How does an antibody grip a site that is part oil and part charge? On this YbjN domain-containing protein from Corynebacterium, helices and loops set leucines, isoleucines and aromatic rings beside acidic and basic side chains. A binder has to cover the greasy parts without stranding polar groups away from water.

The target sequence is: MRAINLARVATAFKNIGVETELDSNQLNIIQLRVPIAASVESGQLLVLAADWDLELDNTPELQRDLFFRINDFHRKYTRIKIAMDTENEHAVLSFFDVISCHPGLSDSLLELTLQSSLGGLIHAAYELSSQIPGADVSPAPTTEWGGV

The starting binder is an antibody Fv: VH: EVQLVESGPALVKPTQTLTLTCSFSGFSESLDGVWVSWIRQPPGKALEWLALINLDEGSNYITYSSSLKTRLTISKDTSKSQVVLTMTNMDPVDTATYYCARNGLDDEYFDFYIDLWGRGTLVTVSS VL: QPVLTQPPSASGTPGQRVTISCSGSSSNFGLYDMSWYQQVPGTAPKLLIYGNNFRPSGVPDRFSGSKSATSASLAISGLQSEDEADYYCAATDISEYYKTVFGGGTKLTVL

Predicted complex (target, then binder):
Amino acid sequence: MRAINLARVATAFKNIGVETELDSNQLNIIQLRVPIAASVESGQLLVLAADWDLELDNTPELQRDLFFRINDFHRKYTRIKIAMDTENEHAVLSFFDVISCHPGLSDSLLELTLQSSLGGLIHAAYELSSQIPGADVSPAPTTEWGGV
Amino acid sequence: EVQLVESGPALVKPTQTLTLTCSFSGFSESLDGVWVSWIRQPPGKALEWLALINLDEGSNYITYSSSLKTRLTISKDTSKSQVVLTMTNMDPVDTATYYCARNGLDDEYFDFYIDLWGRGTLVTVSS
Amino acid sequence: QPVLTQPPSASGTPGQRVTISCSGSSSNFGLYDMSWYQQVPGTAPKLLIYGNNFRPSGVPDRFSGSKSATSASLAISGLQSEDEADYYCAATDISEYYKTVFGGGTKLTVL
């Protein structure tokens, strides 16, 4: 198995038809309104993550409600992690998937892993947004279906 | 045994409203992660997806075909094990077999697809 | 509205390998989750392939799926007379939360 690196991740995205843009040390998926970022961290960790600003005031009452909803999500689904930032004026949710790839992945397994991670993050965002009145947690692209 | 059965009128006159009921049975106690689609097929022609609704308790997510959304309404009554599709202003071109179907979601890979189809019900729109 | 294009027909002889293509009109094709359905005339469709290349239980391993950046393919190896049917690809757009589009269908004739 070959070790993963950002260049291999970029090629894998290209091979499955997902466009990315390099920014510092991460790949941003530019086909989405709220970009999902992919990076390779020390120890061969593949990380896909996004931060969504809910555009809601970060009150103690909202934080308490979000903690219960996030906990309920984690009881149902074990793969995607959701965390809340308690320091901002607005409520911000971090969605991420962390995959240990040591000693490496084949090209086909890397491609499958990226596709399933994207699906999981987008599902988590829609699942949570369906439960929070007034929240806009959507990674949807800015173009209509199929870009046609 | 898991089943989906479509019911409704076999004949509808132009401009009338069609109401179709999908009765489901044999599902697990939890309906979380279960979705129902409606699909139609005109005689000798291709499948056309119409609408989707989730069966989860506590949420109500609905999606319609973009071309038909102004004519479609989908709803659920999980206490009766039913999903209902309403289509307004029927026209002879809407003559088709209408299917209800279950969508599965694989929570490991998050694949979304139709894993079970009803047998379909033919609706003829004729003056 | 997105379009999935399939050849209207395909044919083969028993034992042959046949491939049915499905191409998308969109630059976002990589975000689509592809599935394939078999429909024997007069019956409801049934699932053959989901998640681009997975087979559900009960589907023979001679059916296989693949996907590239711009197209998907269904391959049938060891063609049998009972494989004569209509075949539909479908795309589920994960960015539009499970909106689904069907291809136009391919009529497979076993000679």

Residues are numbered sequentially along each chain, not by an antibody scheme. Every structure and every shift in binding described here is computed, and none has been measured.

The first design makes the heavy-chain change S59T and is level with the start by the score. Ser59, in CDR-H2, only grazes the target's Ser130, while threonine's extra methyl group lets it rest there. The pose also shifts: heavy-chain Phe110 gains the target's Tyr77, but light-chain Pro2, Tyr32 and Asp93 leave the target's Trp145. Gains and losses may simply cancel, and the start remains the running best.

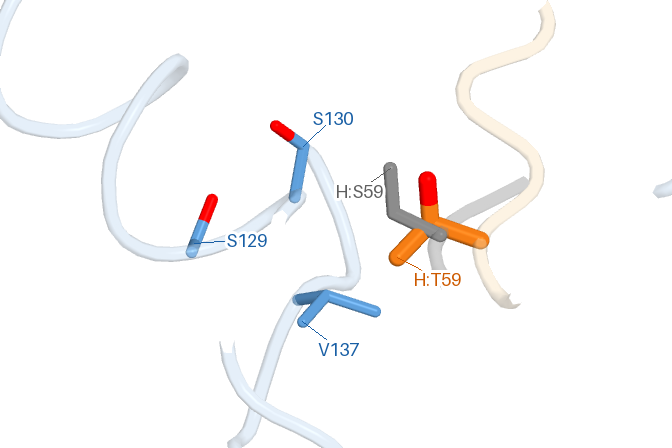
Heavy-chain S59T near target Ser129, Ser130 and Val137, with the old binder laid onto the new pose, the old side chain gray, the new one orange and target residues blue. Only one of the repeated predictions is pictured each time, with dashes for its possible hydrogen bonds; only those that persist from model to model count as bonds in the text.

Next come the light-chain changes L31F, T92V, S95A and E96R, which together are far superior by the score. In CDR-L1, Leu31 only brushes the target's Val18, Gln31, Leu32 and Leu118, whereas Phe31 settles against Val18, Gln31, Leu32 and Ile122. The larger ring plausibly fills this mostly hydrophobic patch better.

In CDR-L3, Glu96 lies against the target's Trp145. Arg96 keeps that contact, adds Pro141 and hydrogen-bonds to the backbone of Thr143, a natural job for a long side chain tipped with donors. Ala95 retains the backbone hydrogen bond that Ser95 makes to the target's Tyr126, and position 92 has no lasting contact either way. The credit belongs to the group, and all four changes enter the running best.

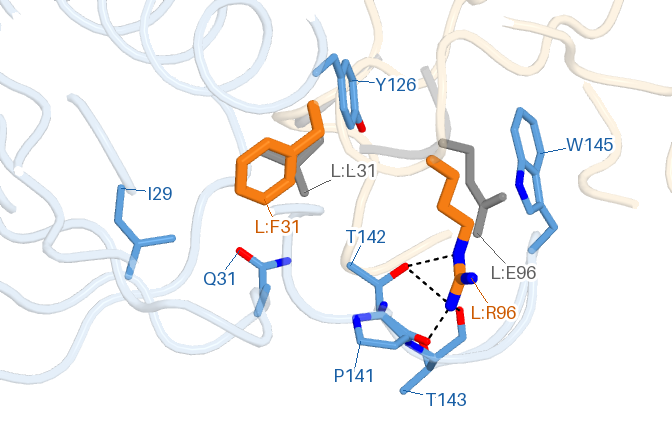
Light-chain E96R and L31F with target Ile29, Gln31, Tyr126, Pro141, Thr143 and Trp145.

Heavy-chain G33Y, in CDR-H1, gives a design that is superior by the score. Glycine makes no stable contact here. Tyrosine lies against the target's Lys76 and Tyr77 and hydrogen-bonds to the Lys76 backbone, so it seems to turn unused space into interface with a side chain suited to both nonpolar and polar partners. Tyr33 is carried forward.

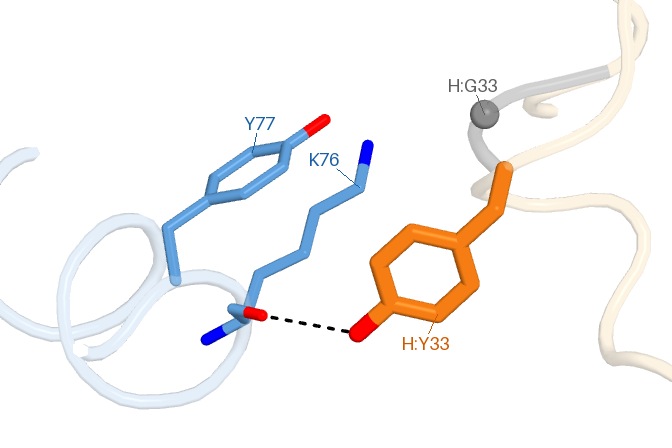
Heavy-chain G33Y beside target Lys76 and Tyr77.

With light-chain Y97G, the result is far inferior to the running best by the score. Tyr97, in CDR-L3, rests against the target's Tyr126, bonds to it through the backbone and also hydrogen-bonds to Ser138. Glycine keeps only the backbone bond. Losing the ring and hydroxyl probably explains the drop, and glycine may also loosen the loop.

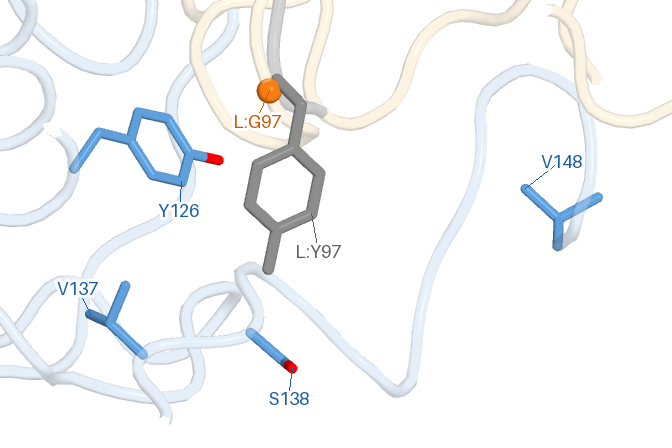
Light-chain Y97G with target Tyr126, Val137, Ser138 and Val148.

A design combining light-chain I94G, R96Y and V101P also scores as far inferior. In the running best, Ile94 touches the target's Ile122, and Arg96 lies along Pro141, Glu144 and Trp145, here forming a salt bridge with Glu144. Val101 has no regular target contact. The variant cannot be placed reliably, so its contacts are unknown. Removing a hydrophobic side chain, losing a positive charge or constraining CDR-L3 with proline could each contribute.

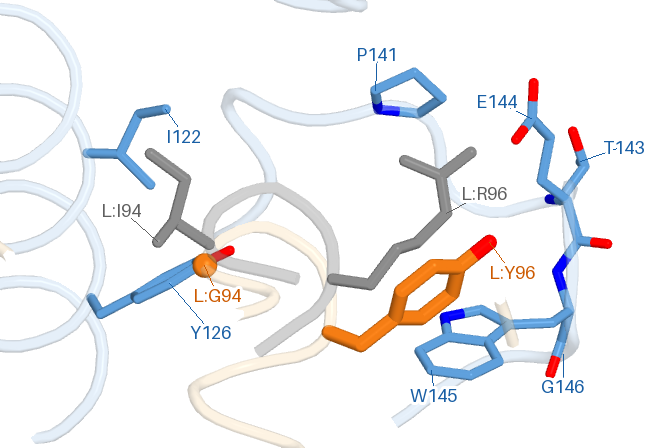
Light-chain R96Y and I94G, laid onto the earlier design's pose, near target Ile122, Tyr126, Pro141, Glu144 and Trp145.

Light-chain G30N, Y97E and K99W together are far inferior by the score, with no dependable binding geometry. Gly30 sits at the edge of the target's Ile16, Gly17 and Val18, and Lys99 leans on the target's Trp145. Both get larger side chains, while the ring at 97 gives way to a carboxylate. That lost ring is a reasonable suspect, but the effects cannot be separated.

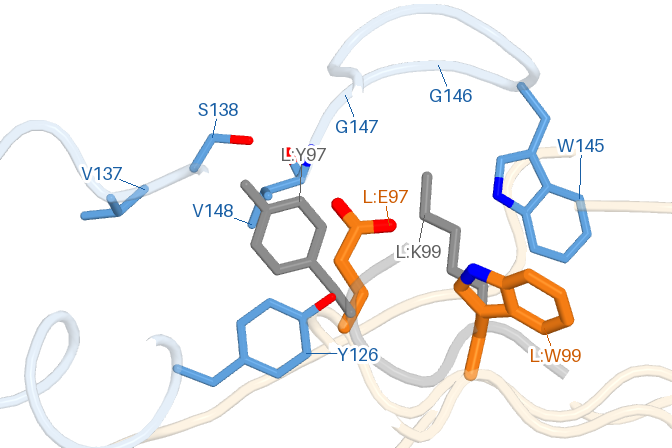
Light-chain Y97E and K99W, laid onto the earlier design's pose, near target Tyr126, Ser138 and Trp145.

Pairing heavy-chain Y33F with light-chain R96S, Y97G and K99E produces a design far inferior by the score. Phe33 still meets the target's Lys76 and Tyr77 but has no hydroxyl for the hydrogen bond. Ser96 and Gly97 merely skim the target's Tyr126, the salt bridge to Glu144 is gone, and Glu99 loses touch with Trp145. Because Y97G is very costly alone, this says little about phenylalanine at 33.

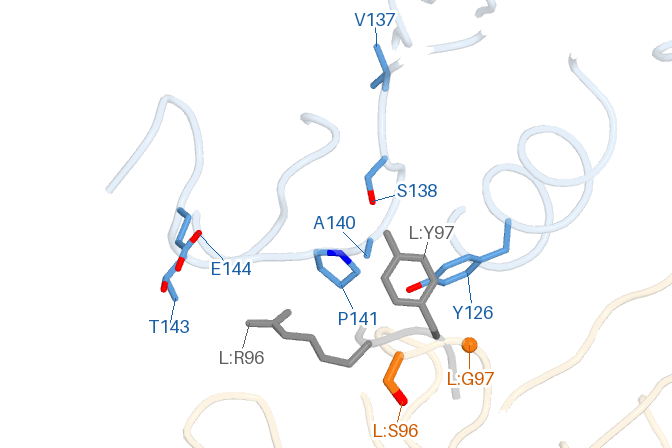
Light-chain R96S and Y97G with target Tyr126, Ser138, Pro141, Thr143 and Glu144.

The light-chain set N28S, I94F, R96Q and K99V comes out far inferior by the score, and its placement is uncertain. Asn28 has only a glancing contact with the target's Gln31 to lose. The other changes put a bulky ring where Ile94 meets the target's Ile122 and remove positive charges from beside Glu144 and Trp145. Either crowding or lost attraction could be responsible.

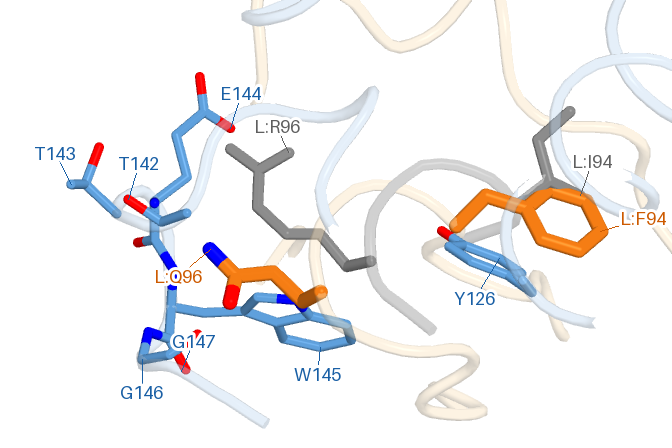
Light-chain R96Q and I94F, laid onto the earlier design's pose, near target Tyr126, Thr143, Glu144 and Trp145.

On its own, light-chain G30K is far inferior by the score and leaves no trustworthy model of the complex. Gly30 hardly contacts the target's Ile16, Gly17 and Val18, so lost contacts do not explain this. There may be no room for lysine, or CDR-L1 may need a backbone shape that glycine adopts most easily. Either reading also fits the earlier design carrying Asn30.

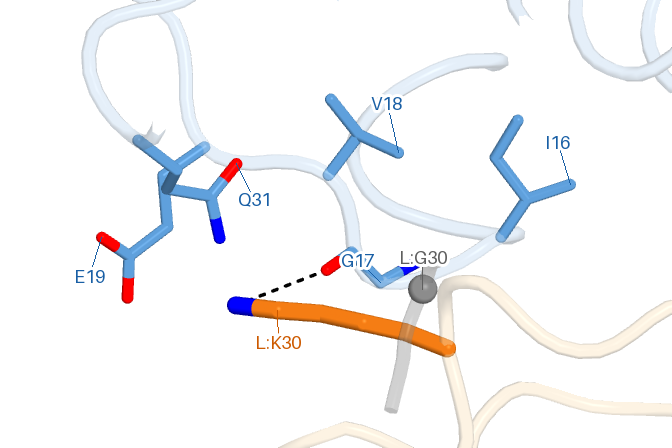
Light-chain G30K near target Ile16, Gly17, Val18, Glu19 and Gln31.

Heavy-chain D56E with light-chain A95L and V101F is about even with the running best by the score. Like aspartate, Glu56 forms a salt bridge with the target's Lys76 while sitting near the like-charged Glu127. Leu95 keeps the backbone bond to the target's Tyr126 and reaches Leu32, and Phe101 stays out of the interface. The added contact brings no evident net benefit, and none of these changes is kept.

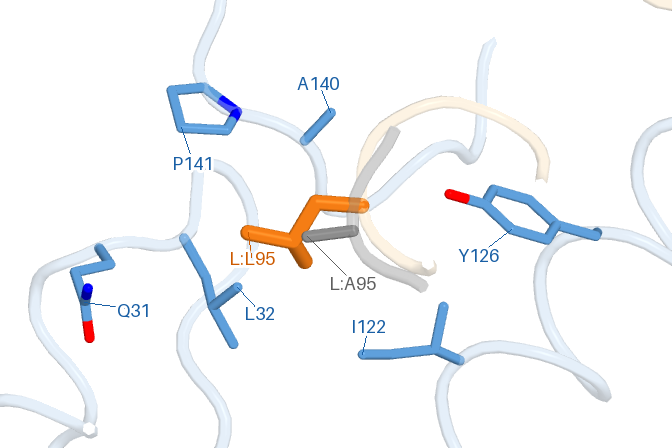
Light-chain A95L among target Gln31, Leu32, Ile122, Tyr126 and Pro141.

The design with light-chain Y97V is inferior by the score. Valine preserves both the backbone bond and side-chain contact with the target's Tyr126, but loses the hydrogen bond to Ser138. New contacts from heavy-chain Tyr61 to the target's Tyr126 and Ser130 do not make up the difference. The penalty is milder than with glycine, suggesting that nonpolar bulk does part of the work and tyrosine's ring and hydroxyl do the rest.

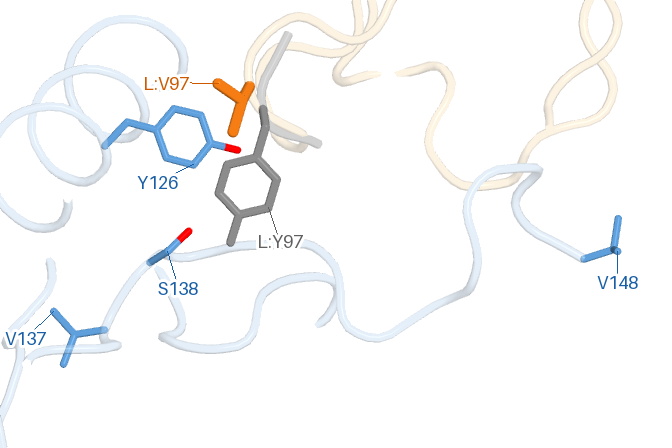
Light-chain Y97V with target Tyr126, Val137, Ser138 and Val148.

Heavy-chain Y33R roughly ties with the running best by the score. Arginine keeps the hydrogen bond to the backbone of the target's Lys76 and the contact with Tyr77, though it no longer lies along Lys76. Reach and a hydrogen-bond donor appear to matter more here than an aromatic ring. Tyr33 stays.

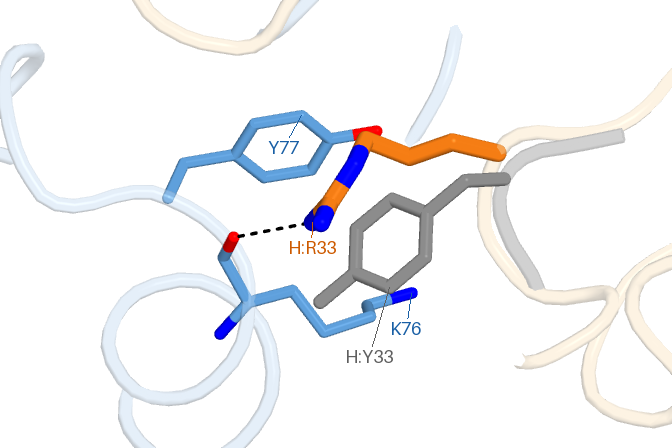
Heavy-chain Y33R beside target Lys76 and Tyr77.

Heavy-chain G58L, S59T and D107P make a design that is superior by the score. In CDR-H2, Gly58 just reaches the target's Gln131, and Leu58 extends that light touch to Asp72 and Arg75. Thr59 sits against the target's Glu127 and Gln131, where serine only grazes Ser130 and Gln131. In CDR-H3, Pro107 turns aspartate's faint contact with the target's Tyr77 into a close one, as suits a nonpolar ring meeting an aromatic, and it may stiffen the loop too. S59T makes no clear difference alone in the starting design, and no single change can claim this gain. All three join the running best.

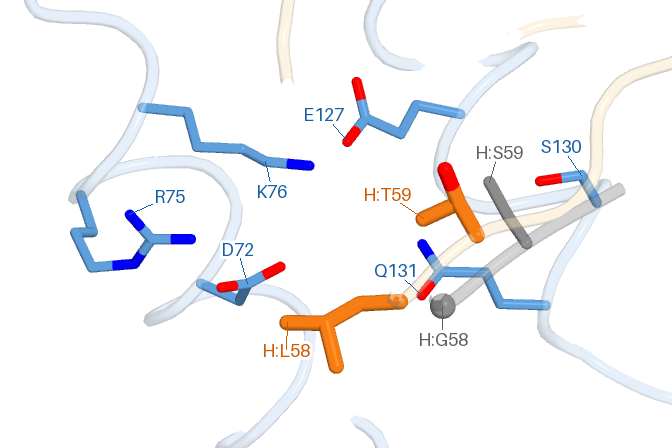
Heavy-chain S59T and G58L with target Asp72, Arg75, Lys76, Glu127, Ser130 and Gln131.

By the score, light-chain R96S, Y97S and Y98A are far inferior to that running best. Tyr98 normally lies against the target's His123 and hydrogen-bonds to it, while Arg96 and Tyr97 engage Tyr126, Ser138 and the loop from Pro141 to Trp145. No convincing arrangement emerges for the variant, probably because such small side chains cannot span the same surface.

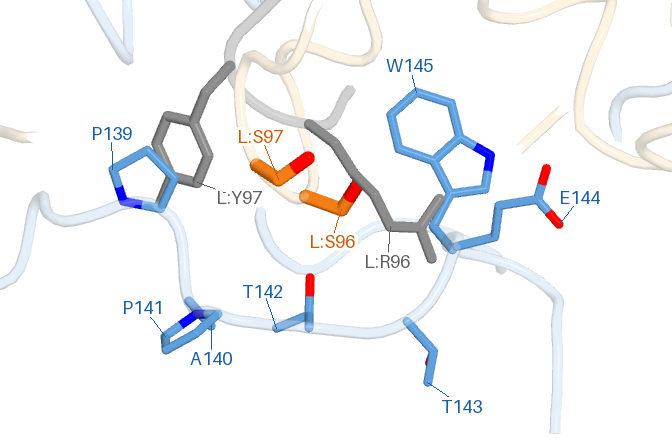
Light-chain R96S and Y97S near target Pro141, Thr143, Glu144 and Trp145.

The single change light-chain F31N proves far inferior by the score, again without a reliable structure. Phe31 covers the target's Val18, Gln31, Leu32 and Ile122, and a small polar amide is a poor match for that mostly greasy surface. This supports an important role for the ring, though it does not show how much L31F contributes to the earlier gain.

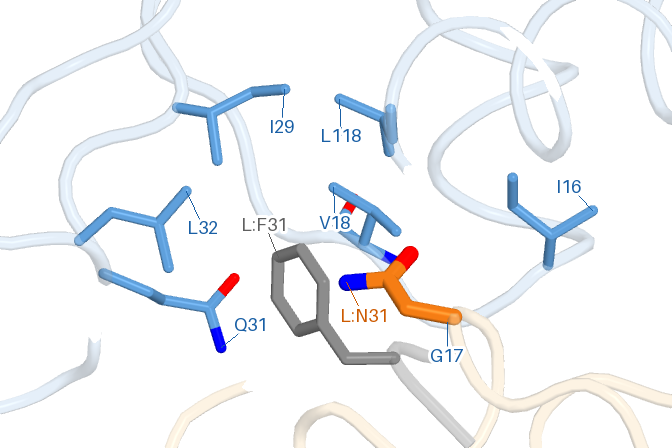
Light-chain F31N, laid onto the earlier design's pose, near target Val18, Ile29, Gln31, Leu32 and Leu118.

Heavy-chain L105R with light-chain I94L and Y97T scores as far inferior, and how it would sit on the target is unresolved. The changes put a charge where Leu105 touches the target's Tyr77 and His123, reshape the side chain meeting Ile122, and remove the ring beside Tyr126. Threonine resembles valine, which already costs something at 97, but the blame cannot be apportioned.

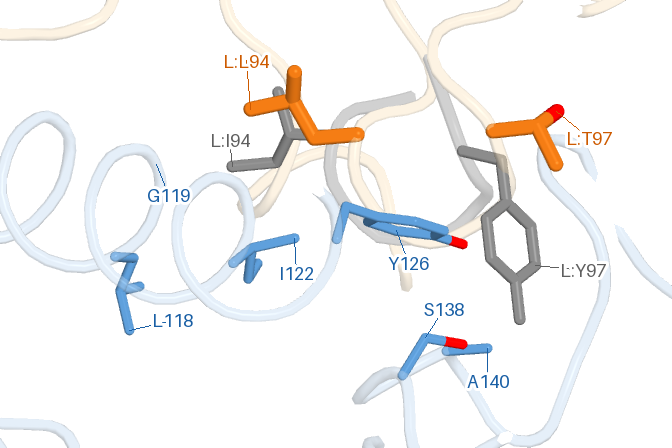
Light-chain I94L and Y97T with target Leu118, Gly119, Ile122, Tyr126 and Ser138.

The best design overall carries heavy-chain G33Y, G58L, S59T and D107P with light-chain L31F, T92V, S95A and E96R. It is far superior to the start by the score, and its predicted interface is a confident one.

Its sequence is: VH: EVQLVESGPALVKPTQTLTLTCSFSGFSESLDYVWVSWIRQPPGKALEWLALINLDELTNYITYSSSLKTRLTISKDTSKSQVVLTMTNMDPVDTATYYCARNGLDPEYFDFYIDLWGRGTLVTVSS VL: QPVLTQPPSASGTPGQRVTISCSGSSSNFGFYDMSWYQQVPGTAPKLLIYGNNFRPSGVPDRFSGSKSATSASLAISGLQSEDEADYYCAAVDIARYYKTVFGGGTKLTVL

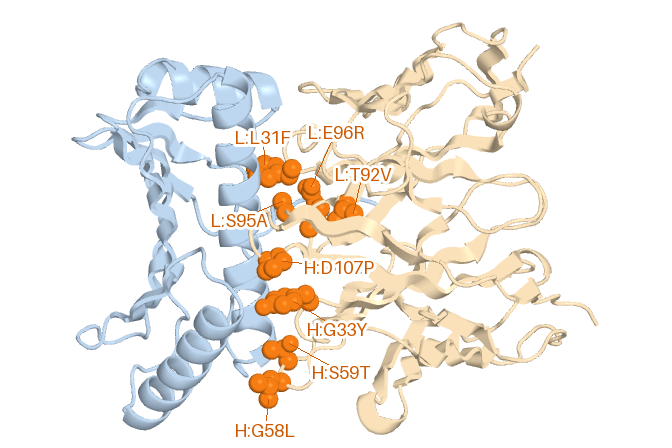
The whole final complex, with the target pale blue, the binder pale orange and side chains that differ from the start as orange spheres.

On the light-chain side, the predictions favor a large hydrophobic residue at 31 for the target's Val18, Leu32 and Ile122, with glycine beside it at 30. They favor tyrosine at 97, against the target's Tyr126 and bonded to Ser138. Ile94 on the target's Ile122, Arg96 and Lys99 at Trp145, and Tyr98 on His123 also carry the modelled interface, though none is tested alone. Position 95 bonds through its backbone and appears tolerant.

On the heavy-chain side, they favor a long hydrogen-bond donor at 33, tyrosine or arginine, for the target's Lys76 and Tyr77, and Leu58, Thr59 and Pro107 as a set. Leu105 and Phe110 provide nonpolar cover for the target's Tyr77 and His123, while acidic side chains at 32 and 56 pair with Arg75 and Lys76.

The predictions argue against lysine at light-chain 30, a small polar residue at light-chain 31, a shorter side chain at light-chain 97, and replacing several of CDR-L3's large contact residues at once.